Tuning a minibinder against an AbiEii/AbiGii family nucleotidyl transferase

The target, an AbiEii/AbiGii toxin family nucleotidyl transferase from Corallococcus exercitus (possibly one domain of it): MIAAEKLRALCQQMDEYEQRKNPASRARDFYDLHACIRYARVDLTEHRALMEGIFASKDVPLGLLRLLPEERHREFHRRSWSAVEAAVTGEVLEPFDFYFDFVCAEVARLQAAGMV

The starting 93-residue minibinder: NISEKLNEKVVEVVEEFLTEFFKDYPSAKQKIENFLKLLRKEELETYEEAKQFAFDNLQVTFSGISEKSDDESDKIIEEALEKLLEKLEEVYQ

Predicted starting complex, target first:
């Protein structure tokens, strides 16, 4: 599932991920997660086993998602938003913060469901 | 001047590296052009500045480079980043 893989990839950029080597700003993942969840109607709360498997395949603790809403991650991933704007032509984009806040709300949903 | 010559060298090295590294990927040409457009706006005077530029821009620019999967694209981009940093370090010695 693409949405779960994107969440895992975002966790892999954190200092808390022990195998991290070269953290990269991934602003596009927030845009893509919004598209997956809003328009493709993916509901991650229905996919606990898949989420657990996808995170485990790269030794990523699922609990790292609780950290993703922290402001340090907003600022780290904002750095690549200009590259997203350059790559996504012919579409009216919201500000980066819109997509970041959307993903924060999704993390909160996962926490409320007991998954994170 | 010296800063202009450094910027020209950086662009040349990055373009040469990316062209060779991604030579077999159909979408690479446009992605390389987008990356170079961002790079040409910069004055990267130190290796640390160039390293930060690569961290900020490479992944997003080359996202989706492999048609096989996002995981394959991420693996390819991570390898590209590691090798690009080696080339950049040589430029700034």
């Amino acid at each position: 599932m693409i949405a779960a893989e994107k969440l895992r990839a975002l966790c892999q950029q954190m200092d808390e991920y022990e195998q991290r080597k070269n953290p990269a700003s991934r602003a596009r993942d927030f845009y893509d997660l919004h598209a997956c969840i809003r328009y493709a109607r993916v509901d991650l709360t229905e996919h606990r086993a898949l989420m657990e498997g996808i995170f485990a395949s790269k030794d990523v603790p699922l609990g790292l998602l609780r950290l993703l809403p922290e402001e340090r991650h907003r600022e780290f991933h904002r750095r690549s938003w200009s590259a997203v704007e350059a790559a996504v032509t012919g579409e009216v984009l919201e500000p980066f913060d819109f997509y970041f806040d959307f993903v924060c709300a999704e993390v909160a949903r996962l926490q409320a469901a007991g998954m994170v | 001047n010296i800063s202009e010559k450094l910027n020209e060298k950086v662009v040349e090295v990055v373009e040469e590296f990316l062209t060779e590294f991604f030579k077999d990927y159909p979408s690479a040409k446009q992605k390389i052009e987008n990356f170079l457009k961002l790079l040409r706006k910069e004055e990267l005077e130190t290796y640390e500045e160039a390293k930060q530029f690569a961290f900020d821009n490479l992944q997003v620019t080359f996202s989706g480079i492999s048609e096989k999967s996002d995981d394959e694209s991420d693996k390819i981009i991570e390898e590209a980043l590691e090798k690009l940093l080696e080339k950049l370090e040589e430029v700034y010695q």

The site combined a target loop, Arg20 to Arg26, with a helical stretch around Arg79, Ser82 and Ala83, and it was rich in basic side chains. Initially, the binder's third helix lay against both features, while Asp71 and Asp74 on its fourth helix paired with target Arg8 and Arg26. All structures and binding effects here were computed, and none has been tested experimentally.

Grafting Leu85→Arg onto the starting design greatly improved its predicted grip. On helix 4, leucine had only grazed target Asn22, whereas the longer, polar arginine hydrogen-bonded to it. Binder Leu38 and Phe53 also settled against target Ser82, and binder Asn57 bonded to the backbone of target Ala83, although a backbone bond to target Ser25 and a salt bridge to target Lys6 disappeared. The benefit may have come from this broader reseating. The mutant became the current lead.

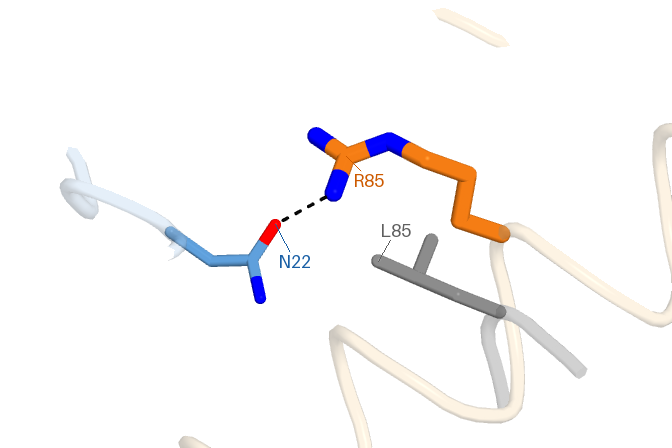
Leu85→Arg beside target Asn22, with the old side chain in gray, the new one in orange and target residues in blue. Throughout, dashed lines are the polar contacts of just the one model drawn; some don't hold up in repeat predictions, and the text doesn't count them.

Relative to the current lead, Glu45→Pro with Lys75→Glu strengthened the modeled association. Loop position 45 stayed clear of the target, but reversing the charge at 75, on helix 4, created a salt bridge to target Lys58. That was a plausible source of the gain, though the proline could also have helped by stiffening its loop. Both were carried forward.

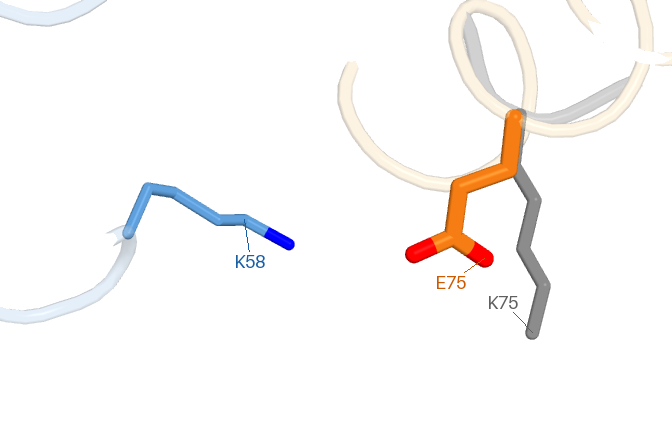
Lys75→Glu with target Lys58.

The combination of Phe55→Thr, Asp56→Trp, Val60→His and Asp74→Trp sharply reduced predicted affinity. No reliable bound arrangement emerged. Asp56 had rested on target Arg79, Val60 on target Arg28, Ala83 and Val84, and Asp74 had paired with target Arg26. Crowding and a lost charge pair were both reasonable suspects.

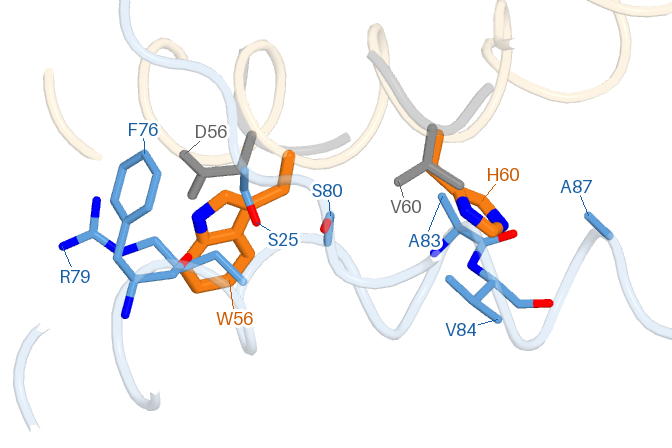
Val60→His and Asp56→Trp, overlaid on the earlier pose near target Arg79, Ala83 and Val84.

The affinity predicted for Glu78→Asp trailed far behind the current lead's. The shorter helix 4 acid kept its salt bridge to target Arg20, but no longer packed against that residue or bonded to the backbone of target Lys21. The contacts gained with Arg85 at target Ser82 and Ala83 also vanished, suggesting that, in this background, the shorter reach let the binder slip toward its starting position.

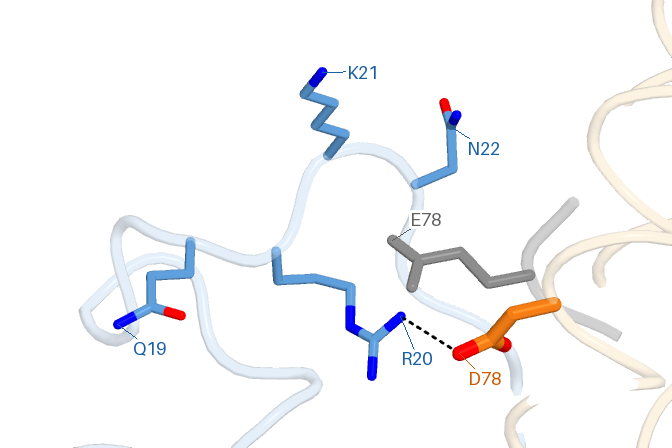
Glu78→Asp beside target Arg20 and Lys21.

As a result of Gln52→Glu, Phe55→Tyr, Asp56→His and Thr61→Tyr, all on helix 3, predicted affinity fell steeply. Tyr55 bonded to the target loop's backbone, His56 bonded to target Ser25 and Arg79, and Tyr61 packed on target Ala83. However, Glu52 made no lasting contact, binder Leu38 left target Ser82, and binder Gln59 left target Ala24. The larger side chains may have made their contacts at the expense of the overall fit.

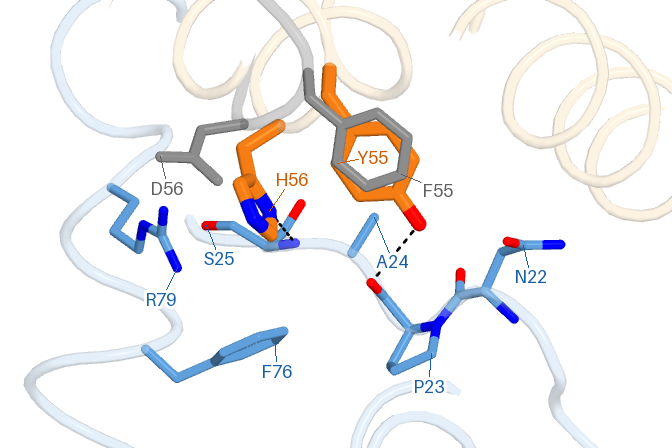
Asp56→His and Phe55→Tyr near target Asn22 to Ser25 and Arg79.

Adding Lys68→Glu and Glu79→Lys to the current lead left its predicted grip essentially unchanged. Neither the loop position nor the helix 4 position engaged the target before or after, and together the replacements preserved net charge. They were not kept.

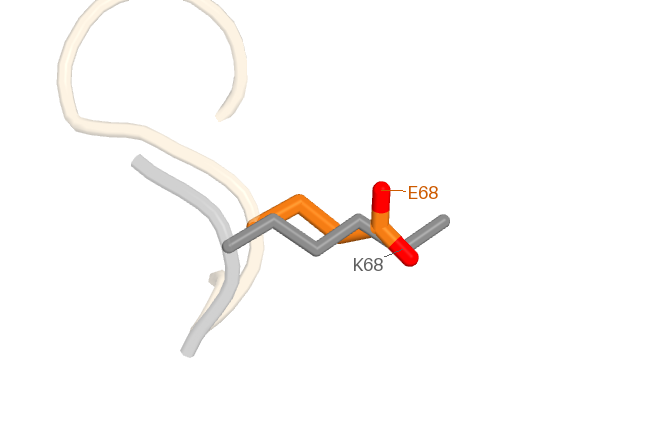
Lys68→Glu, with no target residue close enough to draw.

Compared with the current lead, Phe53→Tyr plus Phe55→Tyr weakened the modeled association. Tyr55 found target Asn22, Ala24 and Ser25, but Tyr53 lost the phenylalanine's contact with target Ser82. Binder Leu38 and Asn57 also gave up contacts at target Ser82 and Ala83. New interactions with the loop and target Arg79 apparently did not compensate.

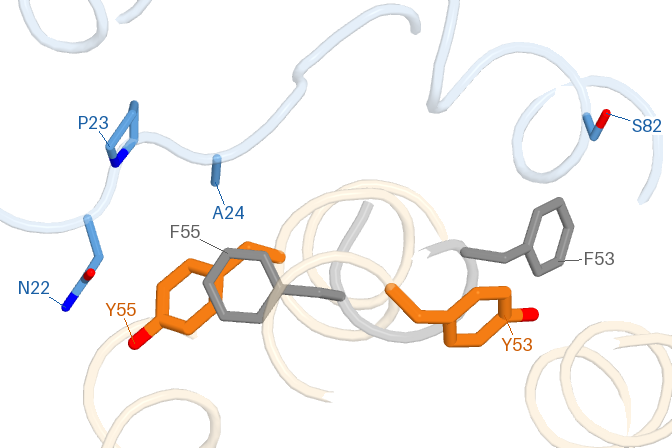
Phe55→Tyr and Phe53→Tyr with target Asn22, Ala24 and Ser82.

The Glu82→Asp replacement was about neutral for predicted affinity. On helix 4, a glancing contact with target Asn22 became a hydrogen bond, perhaps worth little because water competes for such groups. Glu82 stayed.

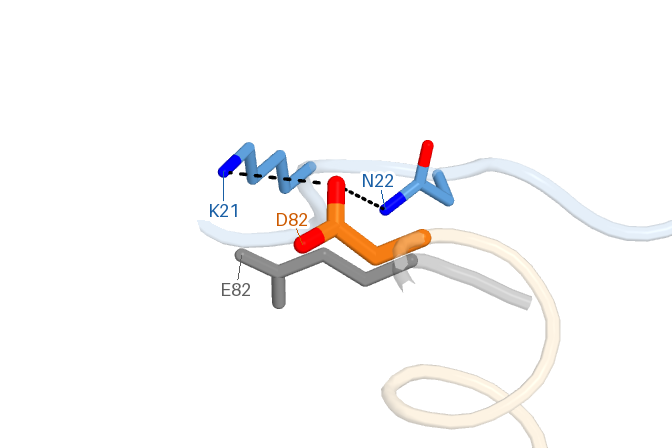
Glu82→Asp near target Lys21 and Asn22.

The computed affinity with Arg85→Leu fell far short of the current lead's. Going back to leucine removed the hydrogen bond to target Asn22, along with the Ser82 and Ala83 contacts that had arrived with arginine. This supported the idea that position 85 influenced how the whole binder sat.

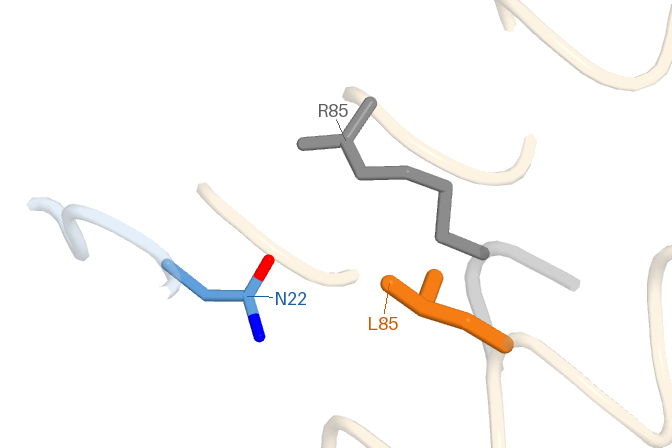
Arg85→Leu beside target Asn22.

With Ile2→Pro, Val60→Thr, Thr61→Ser and Glu75→Lys, expected affinity dropped substantially. Pro2 was away from the interface, Ser61 still only brushed target Ala83, and Thr60 retained valine's neighbors. The clear loss was the salt bridge from position 75 to target Lys58, though placing a hydroxyl against target Ala83 and Val84 may also have been costly.

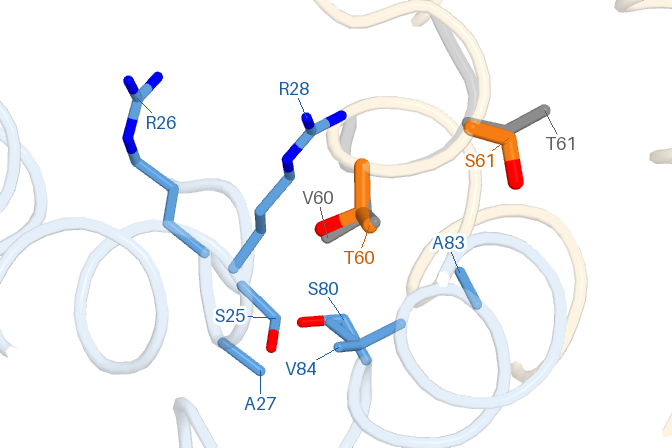
Val60→Thr and Thr61→Ser near target Arg28, Ala83 and Val84.

Grafting Glu43→Pro, Asp56→Glu, Gln59→Phe and Leu81→Ala onto the current lead greatly loosened its predicted grip. The mutant could not be placed with confidence. Loop residue Glu43 had been clear of the target, but Asp56 had lain against target Arg79, Gln59 against target Ala24 and Arg26, and Leu81 lightly against the same loop. No single cause could be separated out.

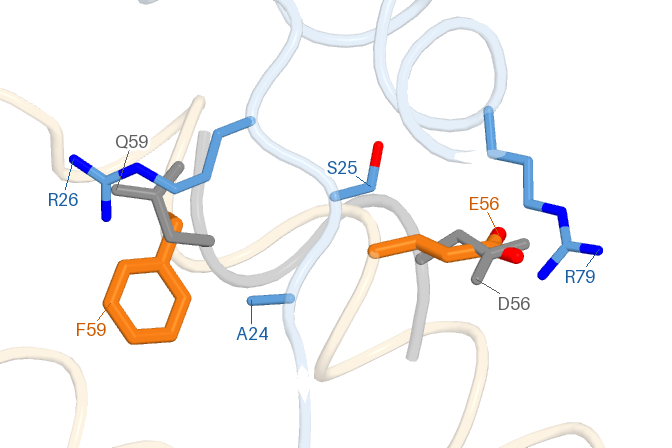
Asp56→Glu and Gln59→Phe with target Ala24, Arg26 and Arg79.

Relative to the current lead, Asp74→Asn weakened the computed association. The salt bridge to target Arg26 became a neutral hydrogen bond. Since the two side chains are nearly the same size, this pointed to the negative charge itself as valuable.

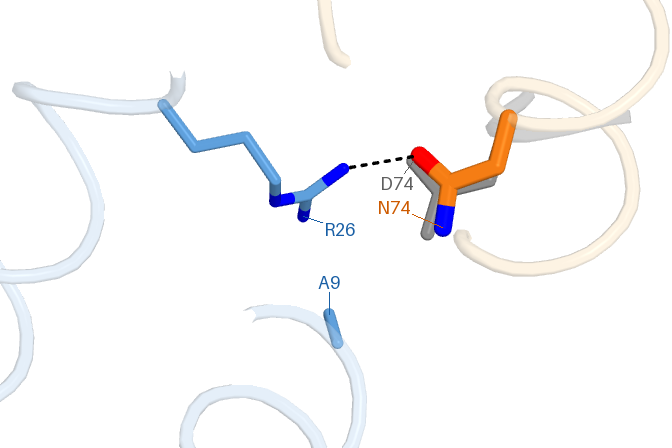
Asp74→Asn with target Arg26 and Ala9.

The pair Phe53→Tyr and Thr61→Ile reduced predicted affinity. Tyr53 hydrogen-bonded to target Ser82 in place of the earlier packing, and Ile61 leaned more fully on target Ala83. Binder Leu38 shifted from target Ser82 to Ala86, and binder Asp56 paired with target Arg79. The contacts gave no clear reason for the decline.

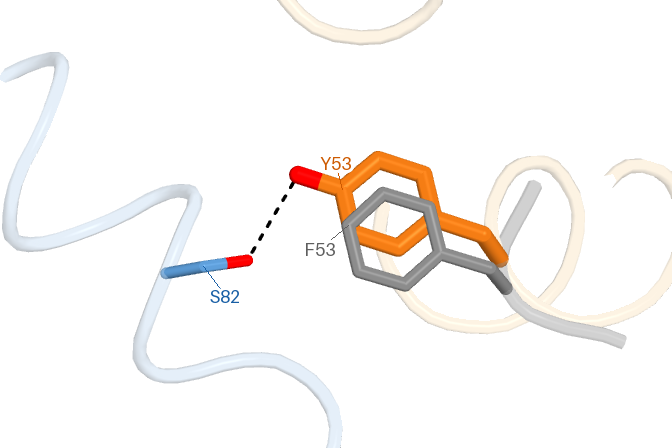
Phe53→Tyr beside target Ser82.

The affinity expected from Leu38→Glu, Gln59→His, Asp71→Glu and Asp74→Asn was far below the current lead's. No convincing complex was found. Asn74 had already been unfavorable alone, and this mutant also put a charge where helix 2 had packed on target Ser82 and Ala83, while altering residues that had met target Ala24, Arg26 and Arg8.

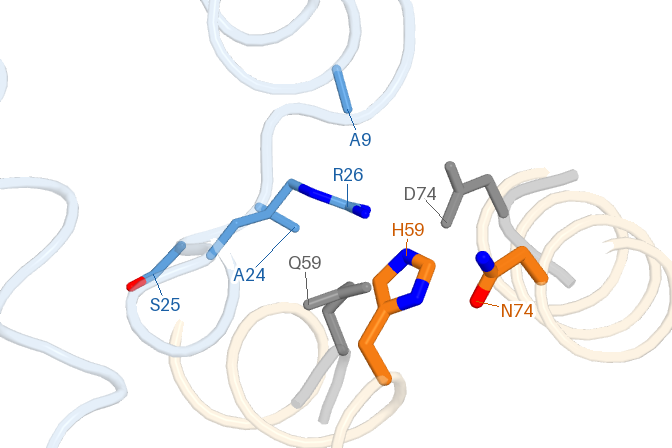
Gln59→His and Asp74→Asn near target Ala24, Ser25 and Arg26.

Following Gln52→Lys and Ile65→Leu, predicted affinity decreased sharply. Loop position 65 remained out of contact, but Lys52 put a positive charge near target Arg79, which glutamine had merely grazed. Binder Leu38 and Phe53 lost their hold around target Ser82, while new contacts formed on the target loop. Repulsion may have tipped the binder away from the target helix.

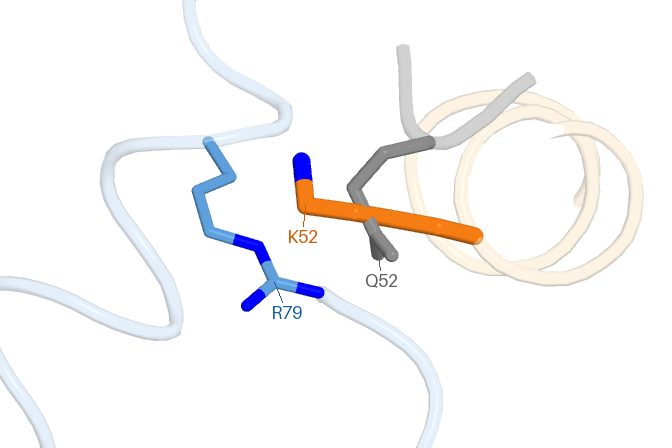
Gln52→Lys beside target Arg79.

Putting Gln52→Arg and Phe53→Tyr into the current lead loosened its modeled grip. Arg52 made no stable contact, while Tyr53 both packed on and bonded to target Ser82, so the contacts did not explain the loss. Tyr53 had again accompanied a decline, though it was never tested alone.

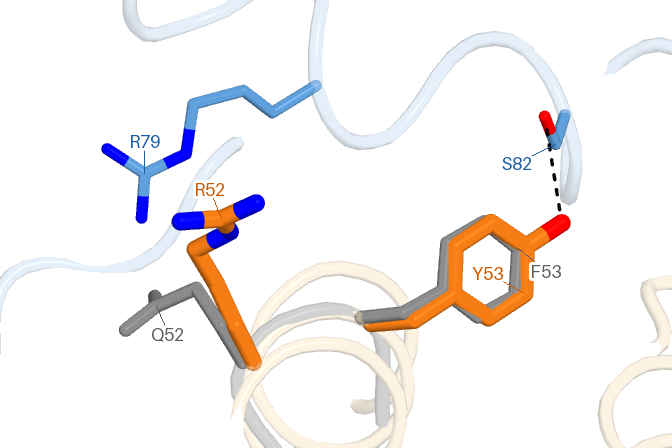
Phe53→Tyr and Gln52→Arg with target Arg79 and Ser82.

Against the current lead, Asn57→Ala greatly weakened the predicted association. The helix 3 asparagine had hydrogen-bonded to the backbone of target Arg79 and Ala83 and packed on the latter. Alanine's methyl cannot make those bonds, and no dependable pose remained, suggesting that the amide was an anchor.

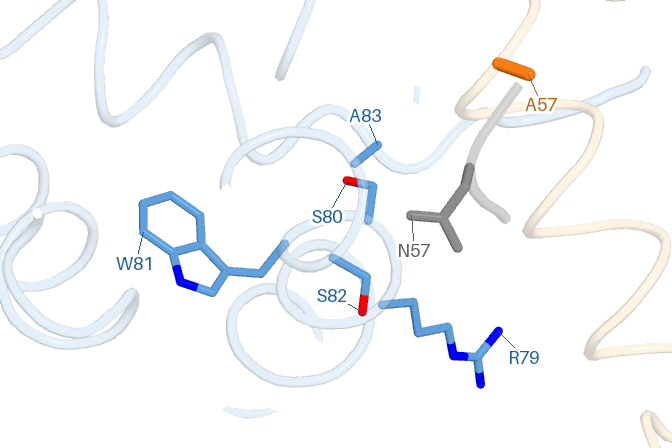
Asn57→Ala, overlaid on the earlier pose beside target Arg79 to Ala83.

The set Tyr25→Lys, Phe55→Ser, Gln59→Phe and Glu75→Lys heavily reduced computed affinity. Binder position 25 stayed out of contact, and Ser55 made a backbone bond to target Ser25. Phe59 kept target Ala24 but lost Arg26, and Lys75 could not pair with target Lys58. Binder Phe53 and Asn57 also lost contacts with the target helix, so the damage was probably shared.

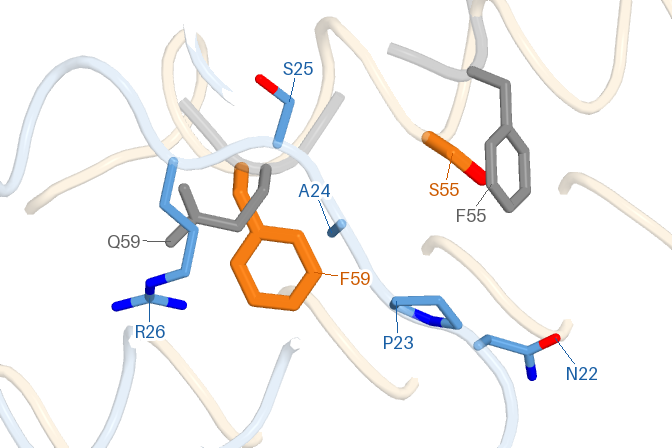
Gln59→Phe and Phe55→Ser along target Asn22 to Arg26.

The affinity predicted for Gln30→Glu, Leu39→Ile, Phe55→Leu and Glu78→Asp exceeded the current lead's. The first three positions had no steady target contact before or after. Asp78 again kept only the salt bridge to target Arg20, while binder Leu81 packed on target Asn22 and Arg85 lost its bond there. Unlike with Asp78 alone, the contacts at target Ser82 and Ala83 survived. The other replacements may have adjusted the binder's packing or charge to accommodate it, but the contacts did not show how. All four were kept.

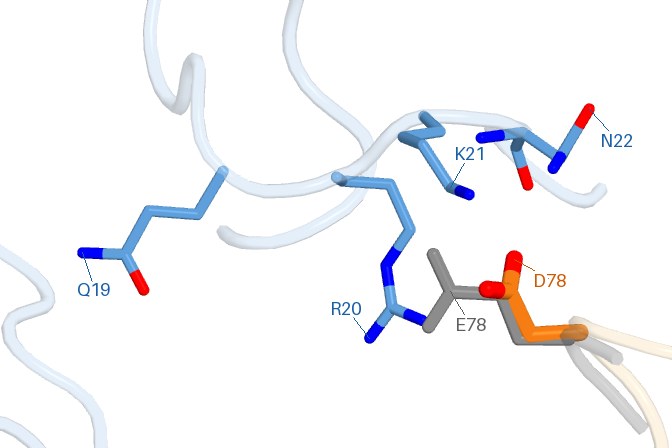
Glu78→Asp with target Arg20, Lys21 and Asn22.

That mutant was the best overall, with a confidently modeled interface and far stronger predicted binding than the start. It carried Gln30→Glu, Leu39→Ile, Glu45→Pro, Phe55→Leu, Lys75→Glu, Glu78→Asp and Leu85→Arg.

Its sequence: NISEKLNEKVVEVVEEFLTEFFKDYPSAKEKIENFLKLIRKEELPTYEEAKQFALDNLQVTFSGISEKSDDESDEIIDEALEKLREKLEEVYQ

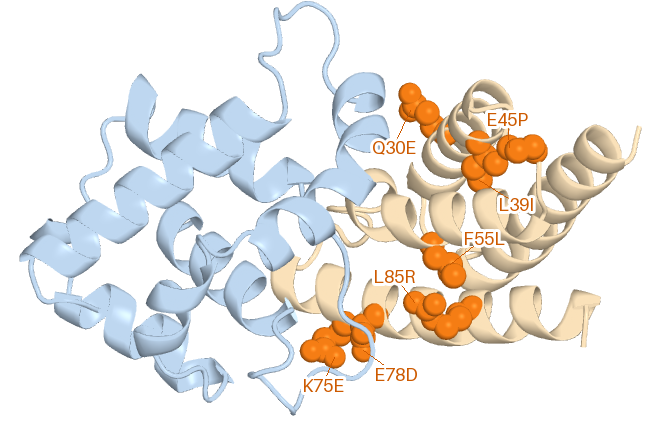
The final complex, with the target in pale blue, the binder in pale orange and side chains changed from the start as orange spheres.

Taken together, the predictions favored a binder seated firmly on the target helix, with an amide at 57 bonding to the backbone of target Arg79 and Ala83, and nonpolar Leu38, Phe53 and Val60 covering target Ser82 to Val84. Binder Asp56 rested on target Arg79, while Gln59 and Leu81 lay against the target loop. Helix 4 supplied acids at 71, 74, 78 and 82 for target Arg8, Arg26, Arg20 and Lys21, respectively, with the evidence for charge clearest at 74. Arginine was preferred to leucine at 85, and glutamate at 75 accompanied a gain, although neither made a steady contact in the final model.

The predictions argued against removing the Asn57 amide, neutralizing Asp74, or shortening Glu78 on its own. Less certainly, since these came in groups, they disfavored a positive charge at 52 or 75, tyrosine at 53, and bulkier side chains at 56, 59 and 60. Extra contacts with the target loop did not pay off when they came with a poorer fit at target Ser82 and Ala83.